# A nanobody against the flagellar protein FliS

The target is FliS, a bacterial chaperone for flagellin.

Target sequence: MQNYTTLNNRRPNMNPYLVKDILEATQQQLVIKLYDLAIVSCKKHELRKTNNAIQALIDALNFEEENASQIATGLFKLYKYCQDQMRNSNYPIVVRILSELRESWVSVFNNN

The binder is a nanobody of 112 residues.

Starting design: EVQLVESGGGLVQAGGSLRLSCVASGIDFSSAVLAWYRQPPGNERDWVATILLSMTFYADSVKGRFTVSRDNAKNTLYLQMNSLEPEDTATYYCWDDENSIWGQGTLVTVSS

Folding the sequences together gives this model.
Amino acid sequence: MQNYTTLNNRRPNMNPYLVKDILEATQQQLVIKLYDLAIVSCKKHELRKTNNAIQALIDALNFEEENASQIATGLFKLYKYCQDQMRNSNYPIVVRILSELRESWVSVFNNN
Amino acid sequence: EVQLVESGGGLVQAGGSLRLSCVASGIDFSSAVLAWYRQPPGNERDWVATILLSMTFYADSVKGRFTVSRDNAKNTLYLQMNSLEPEDTATYYCWDDENSIWGQGTLVTVSS
């Protein structure tokens, strides 16, 4: 499971503890939004848009934590697999995989 | 040399079960993205299931009836097929994504 621990000063003049909670939620929402963009563009058979959204998911992977690095490596390979399937016009595979991963992330965010 | 060899196909009555095997050589098996596909007679090759580490994904048509698994010590990918129906009749292929290679396939015939 990938850890989600990024801090950002996006809302000046807010209580620092509230900003931390909002920033964590914003990063969770960003990941979900990237999945949604990839899934929607995949259903429209839009190769470049889909693979750019998947690339953003790849770029967001954190390999620095030792225990998380195995999960990040697995996700990296799975995202690359999806990009390859897009290049072969195998859209239903990509929709299925990304949709199930999205549901897994939502579950993690709701239970954390 | 990278090689995938499927086995375990045969004739089975509807409602029956069968387990397919795919023995891999020449790949980094424990970290591979592996998949099962099937080609019904006179039709295109359809995706069945994909596995990476502990993550598994299934086509809607087989979810709940088929289970993909692997044994890293034996470099073997499995497909357990339960509640078989005549529509499951096909040649089943395993696929290794990194090397883009297919096995030779194993025929499954489900009689009514």

The site is a helical surface of FliS that includes G74, K77, L78, Y81, D84, I93, R96, I97 and E100. Numbering runs sequentially along each chain, without an antibody scheme. All structures and binding effects here are computed, not measured. Each variant puts substitutions into the incumbent, the best design so far, and is compared with it.

## CDR1 and CDR2 around the target's K77, L78 and Y81

Would the F57→Y variant bind FliS more weakly than the incumbent, or more strongly? More weakly, by prediction. F57, in CDR2, rests against the target's L78, I97 and E100. Tyrosine adds a hydroxyl that may suit this largely hydrophobic patch poorly, though the variant cannot be reliably placed on the target.

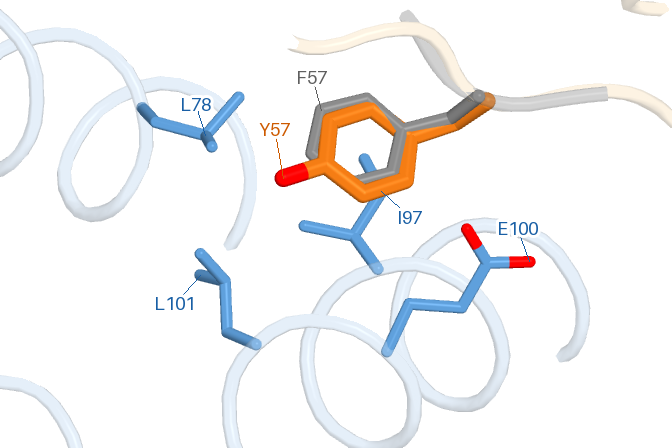
F57→Y beside the target's L78, I97, E100 and L101, with the old side chain gray, the new one orange and target residues blue. The close-ups each come from a single predicted structure, whose polar contacts are dashed; only those that persist from model to model count as bonds in the text.

If T50→D were made, would you expect a stronger or weaker binder? A much weaker one is predicted. T50, in CDR2, both touches and hydrogen-bonds to the target's Y81. The variant's position is uncertain, but aspartate plausibly forces a charge into a sheltered spot while removing threonine's methyl group.

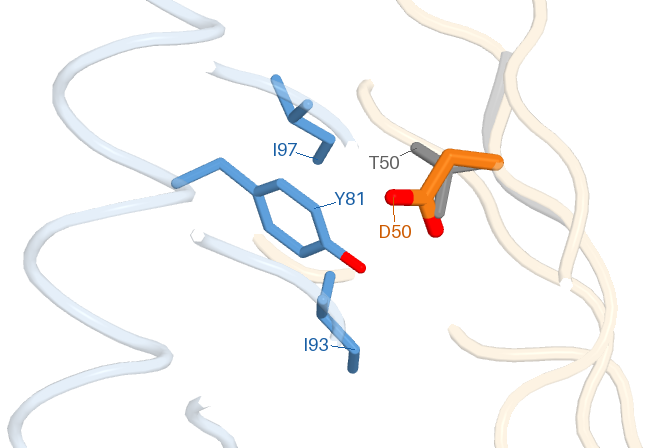
T50→D, laid onto the incumbent's pose, with the target's Y81, I93 and I97.

How would binding shift if the binder took on S31→G? It is predicted to stay about the same, so the incumbent remains. S31, in CDR1, hydrogen-bonds to the target's K77 through both backbone and side chain. Glycine keeps only the backbone bond, and the binder's Y37 loses touch with the target's I93. The serine hydroxyl seems dispensable.

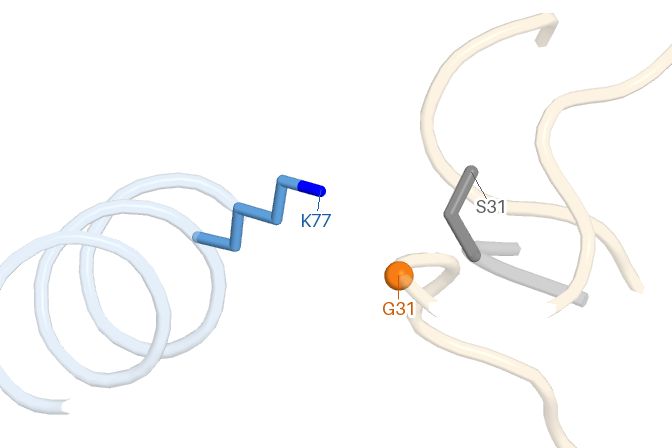
S31→G with the target's K77.

How would V33→I + F57→Y change the interaction with FliS? It is expected to weaken it greatly. V33, in CDR1, lies against the target's K77 and Y81, and F57 against L78, I97 and E100. No dependable arrangement emerges for the variant. Since F57→Y alone costs less, the bulkier isoleucine probably adds to the penalty.

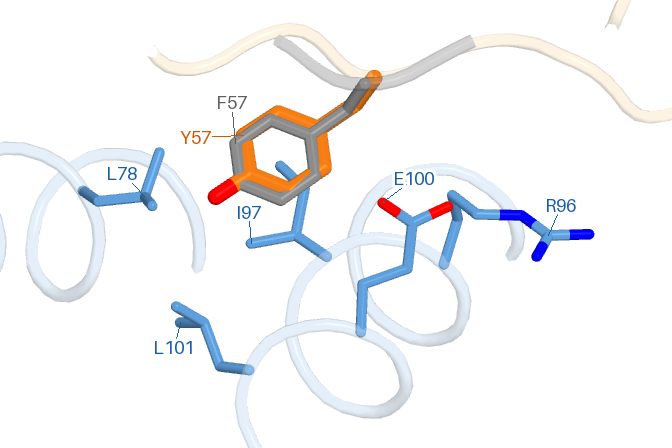
F57→Y with the target's L78, R96, I97, E100 and L101.

## CDR3 and CDR1 along the target's K77 to D84

Does D97→Y improve recognition of the target? No, predicted recognition worsens. The binder's D97, in CDR3, touches the target's Y81 and sits near the like-charged D84. Tyrosine removes that repulsion, but its ring may be too large here. The modelled complex is too uncertain to confirm this.

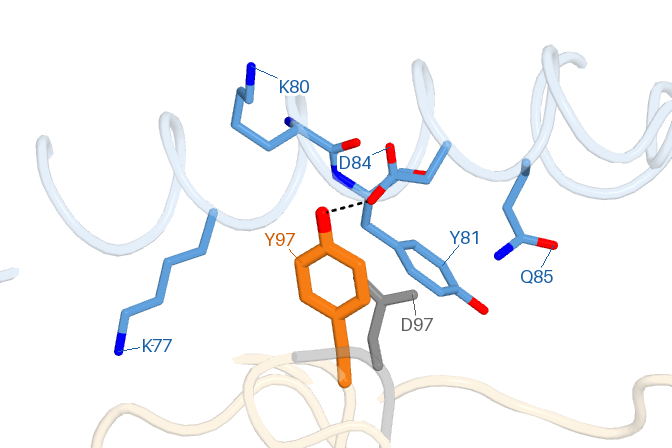
D97→Y with the target's K77, K80, Y81, D84 and Q85.

Would the S31→F variant bind more weakly or more strongly than the incumbent? More weakly, the prediction suggests. Phenylalanine cannot make serine's side-chain hydrogen bond to the target's K77, and the binder's placement becomes unclear. Glycine lacks that bond too and is tolerated, so bulk is the likelier problem.

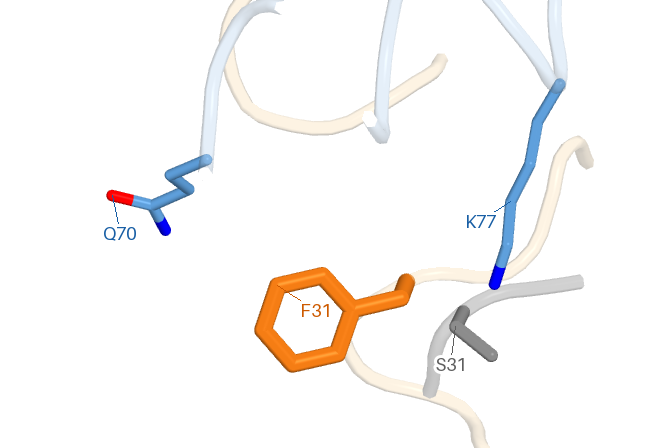
S31→F with the target's Q70 and K77.

## The loops facing the target's G74 to D84

With L52→M, would you call the result a stronger or weaker binder? Much stronger, as computed, and it becomes the incumbent. L52, in CDR2, contacts the target's G74, K77 and L78, whereas methionine meets G74, L75 and L78, and the binder shifts.

The binder's V33 now reaches the target's L78, L53 reaches I71, and E98 forms a salt bridge with K77. The binder's S31 gives up its backbone bond to K77, and M55 leaves L78. A flexible side chain without leucine's branch may let the loop settle better against the helix.

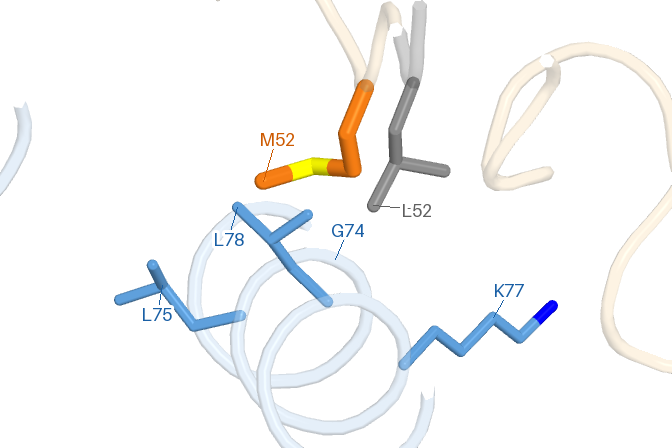
L52→M with the target's G74, L75, K77 and L78.

How would binding shift with M52→S + D97→N? It is predicted to strengthen, and both substitutions are carried forward. Serine keeps methionine's contact with the target's L78, gives up L75 and hydrogen-bonds to the backbone of G74. Asparagine still touches the target's Y81 and replaces the repulsion from D84 with a hydrogen bond.

Nearby, the binder's L53 moves from the target's I71 to G74, M55 gains G74 and L78, and V33 loses L78. Both new hydrogen bonds could help, but this variant cannot divide the credit.

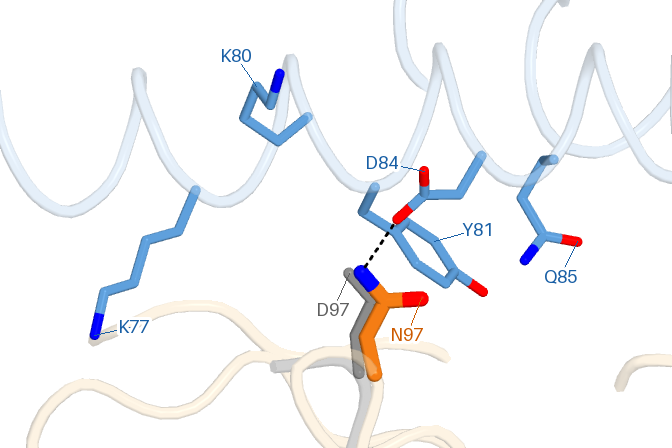
D97→N with the target's K77, K80, Y81, D84 and Q85.

How would V33→L change the interaction? It is expected to strengthen it, making this the incumbent. Leucine retains valine's contacts with the target's K77 and Y81 and extends to L78. That added hydrophobic contact apparently outweighs the binder's Y37 losing a hydrogen bond to the target's Q85 and its contact with I93.

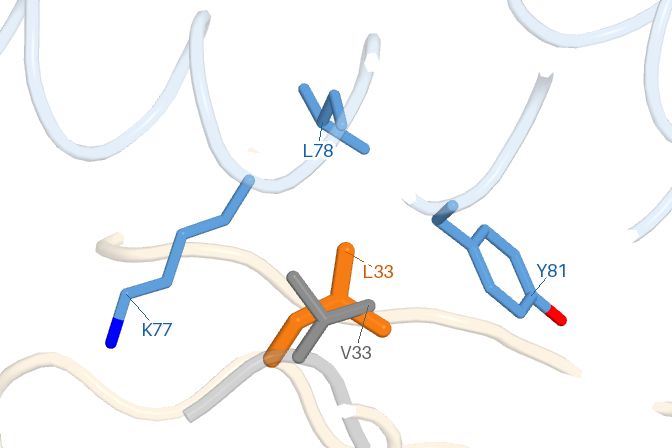
V33→L with the target's K77, L78 and Y81.

Does S52→A + Y58→G give better recognition of FliS? No, computed recognition is far worse. Alanine still touches the target's L78 but loses the hydrogen bond to G74. Y58, in CDR2, only grazes the target's R96, while glycine bonds to it through the backbone. The binder's N97 also loses its bond to D84. The lost bonds or a looser backbone could be responsible, and neither substitution can be singled out.

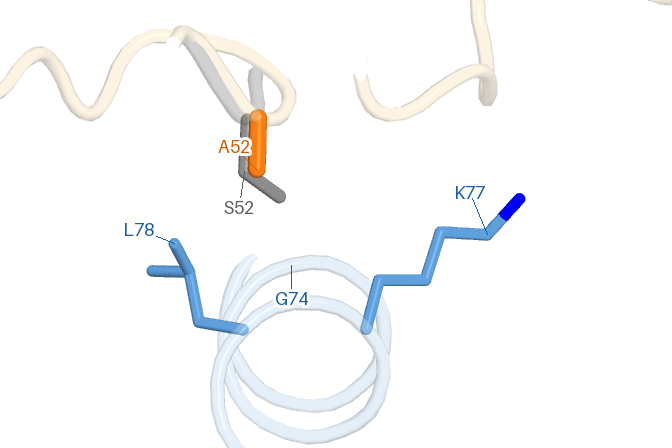
S52→A with the target's G74, K77 and L78.

Would the T50→S + N97→T variant bind more weakly or more strongly? Much more weakly, according to the prediction. The binder's T50 and N97 both lie against the target's Y81, with T50 hydrogen-bonding to it and N97 to D84. Serine lacks threonine's methyl, and threonine is shorter than asparagine. Either could matter, but the variant yields no trustworthy placement.

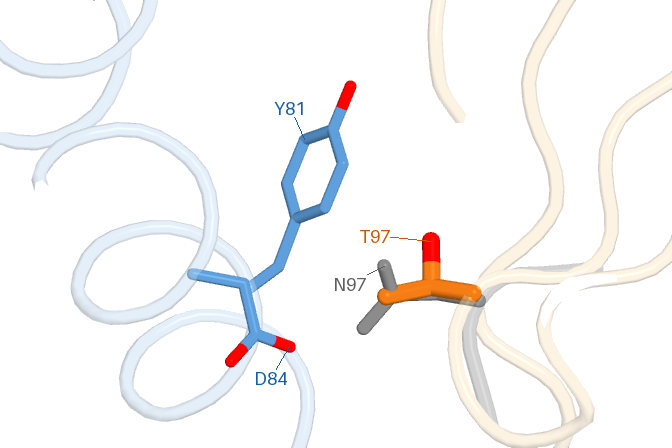
N97→T, laid onto the incumbent's pose, with the target's Y81 and D84.

## CDR1 and CDR2 against the target's helices

If S31→Y were made, would you expect a stronger or weaker binder? A far weaker one is predicted. In the incumbent, S31 again bonds to the target's K77 through backbone and side chain. Tyrosine carries its hydroxyl at the end of a large ring. Its contacts are uncertain, but the result echoes phenylalanine and suggests that room is limited.

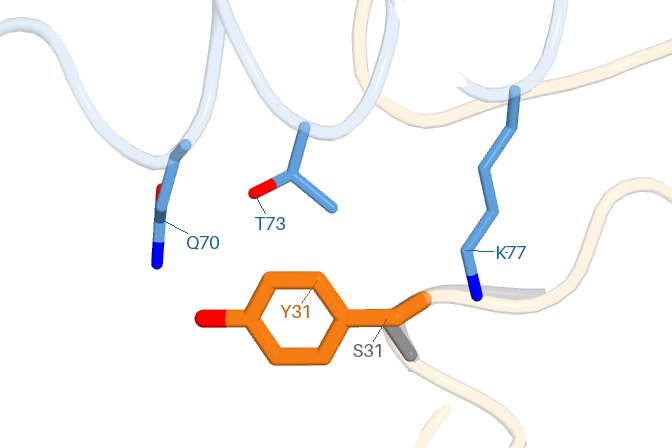
S31→Y, laid onto the incumbent's pose, with the target's Q70, T73 and K77.

How would binding shift if the binder took on L33→I? It is expected to weaken sharply. Leucine spans the target's K77, L78 and Y81, while isoleucine keeps L78 and Y81 but misses K77. The two are isomers, so shape is the likely cause: isoleucine branches closer to the backbone. This agrees with the earlier V33→I pairing.

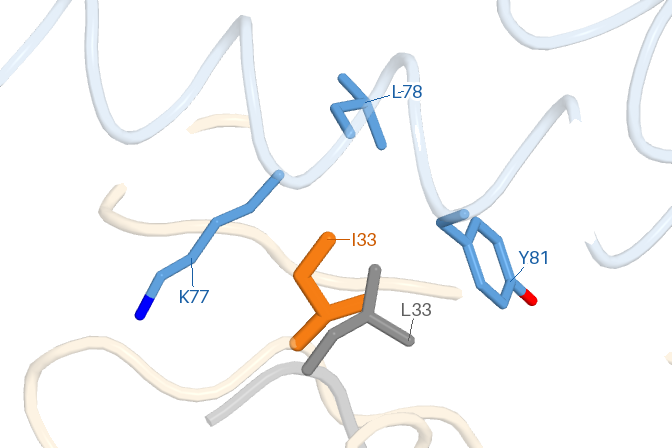
L33→I with the target's K77, L78 and Y81.

How would F57→Y change the interaction in the present incumbent? It is predicted to weaken it. Both rings touch the target's L78, I97, E100 and L101, so the contacts do not explain the difference. One possibility is that the hydroxyl sheds water without gaining a hydrogen-bond partner.

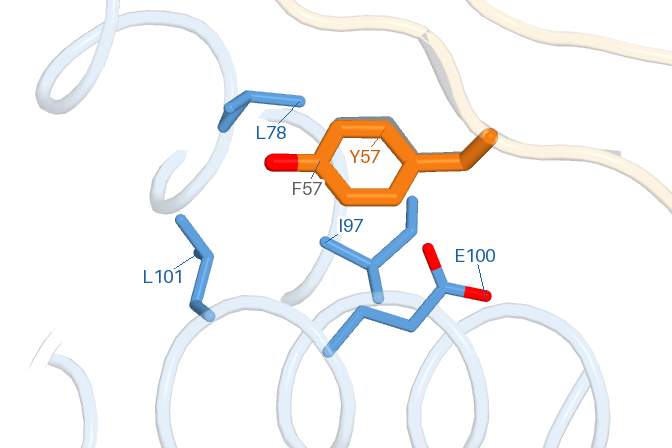
F57→Y with the target's L78, I97, E100 and L101.

Does S52→L improve recognition? No, modelled recognition falls steeply. Leucine touches the target's G74, K77 and L78 but cannot make serine's bond to the G74 backbone. The binder's L33 also loses the target's K77, L53 loses G74, and M55 loses L75. Leucine probably holds its neighbours away from the helix, a reading that also fits its earlier loss to methionine.

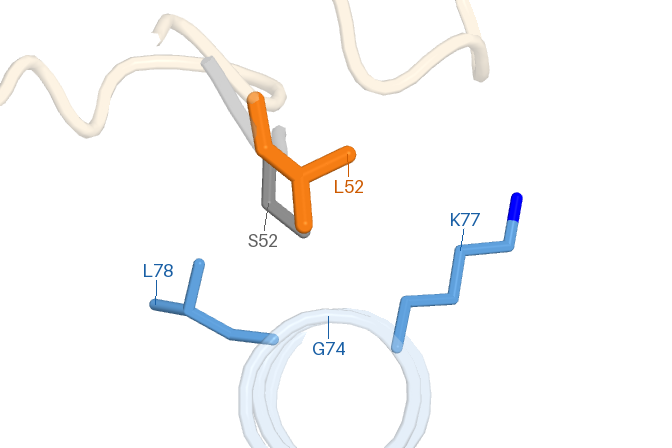
S52→L with the target's G74, K77 and L78.

Would the L33→H + A35→M variant bind more weakly or more strongly? Much more weakly, by prediction. L33 covers the target's K77, L78 and Y81, and A35, also in CDR1, only brushes Y81. Histidine brings polarity and methionine brings bulk. With no reliable model of the complex, the blame cannot be assigned to either.

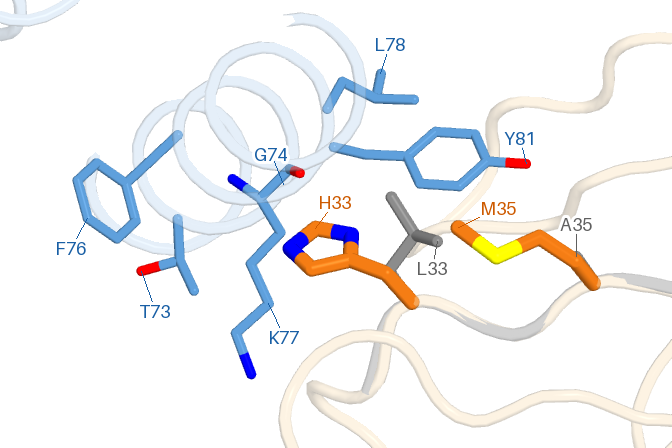
L33→H + A35→M, laid onto the incumbent's pose, with target residues including K77, L78 and Y81.

## What FliS wants from a binder

The best design overall carries V33→L + L52→S + D97→N. It is predicted to bind far better than the starting design, with a confidently modelled interface.

Final design: EVQLVESGGGLVQAGGSLRLSCVASGIDFSSALLAWYRQPPGNERDWVATISLSMTFYADSVKGRFTVSRDNAKNTLYLQMNSLEPEDTATYYCWDNENSIWGQGTLVTVSS

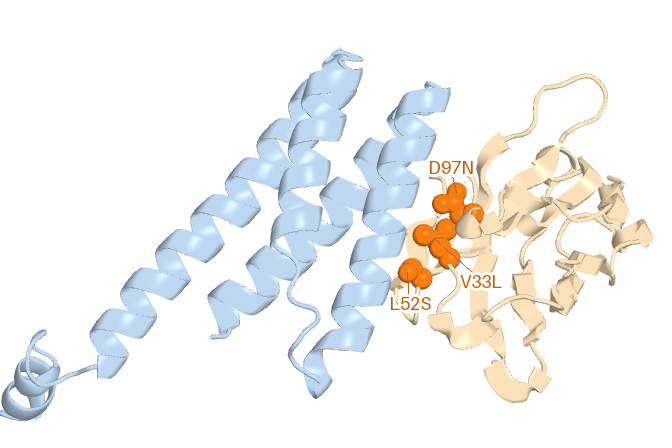
The whole final complex, with the target pale blue, the binder pale orange and side chains that differ from the start as orange spheres.

The predictions favor hydrophobic cover over the target's L78 and Y81, with hydrogen bonds alongside. Binder position 33 does best with leucine, which spans K77, L78 and Y81. Position 57 prefers phenylalanine to tyrosine against L78, I97, E100 and L101. Position 50 is best left as threonine, which touches and bonds to Y81.

Serine at binder position 52 bonds to the target's G74 backbone, with L53 and M55 close against the same helix. Neutral asparagine at 97 suits the target's D84, although its benefit is seen only together with S52. Position 31 favors a small residue, serine or glycine, whose backbone can reach K77.

Several untested binder residues complete the modelled interface. Y37 bonds to the target's Y81, W47 rests on I93 and R96, and salt bridges join the binder's D60, K63 and E98 to the target's R96, E100 and K77, respectively.

The predictions argue against aromatic rings at binder position 31, isoleucine at 33, aspartate at 50, leucine at 52, and tyrosine at 57 or 97.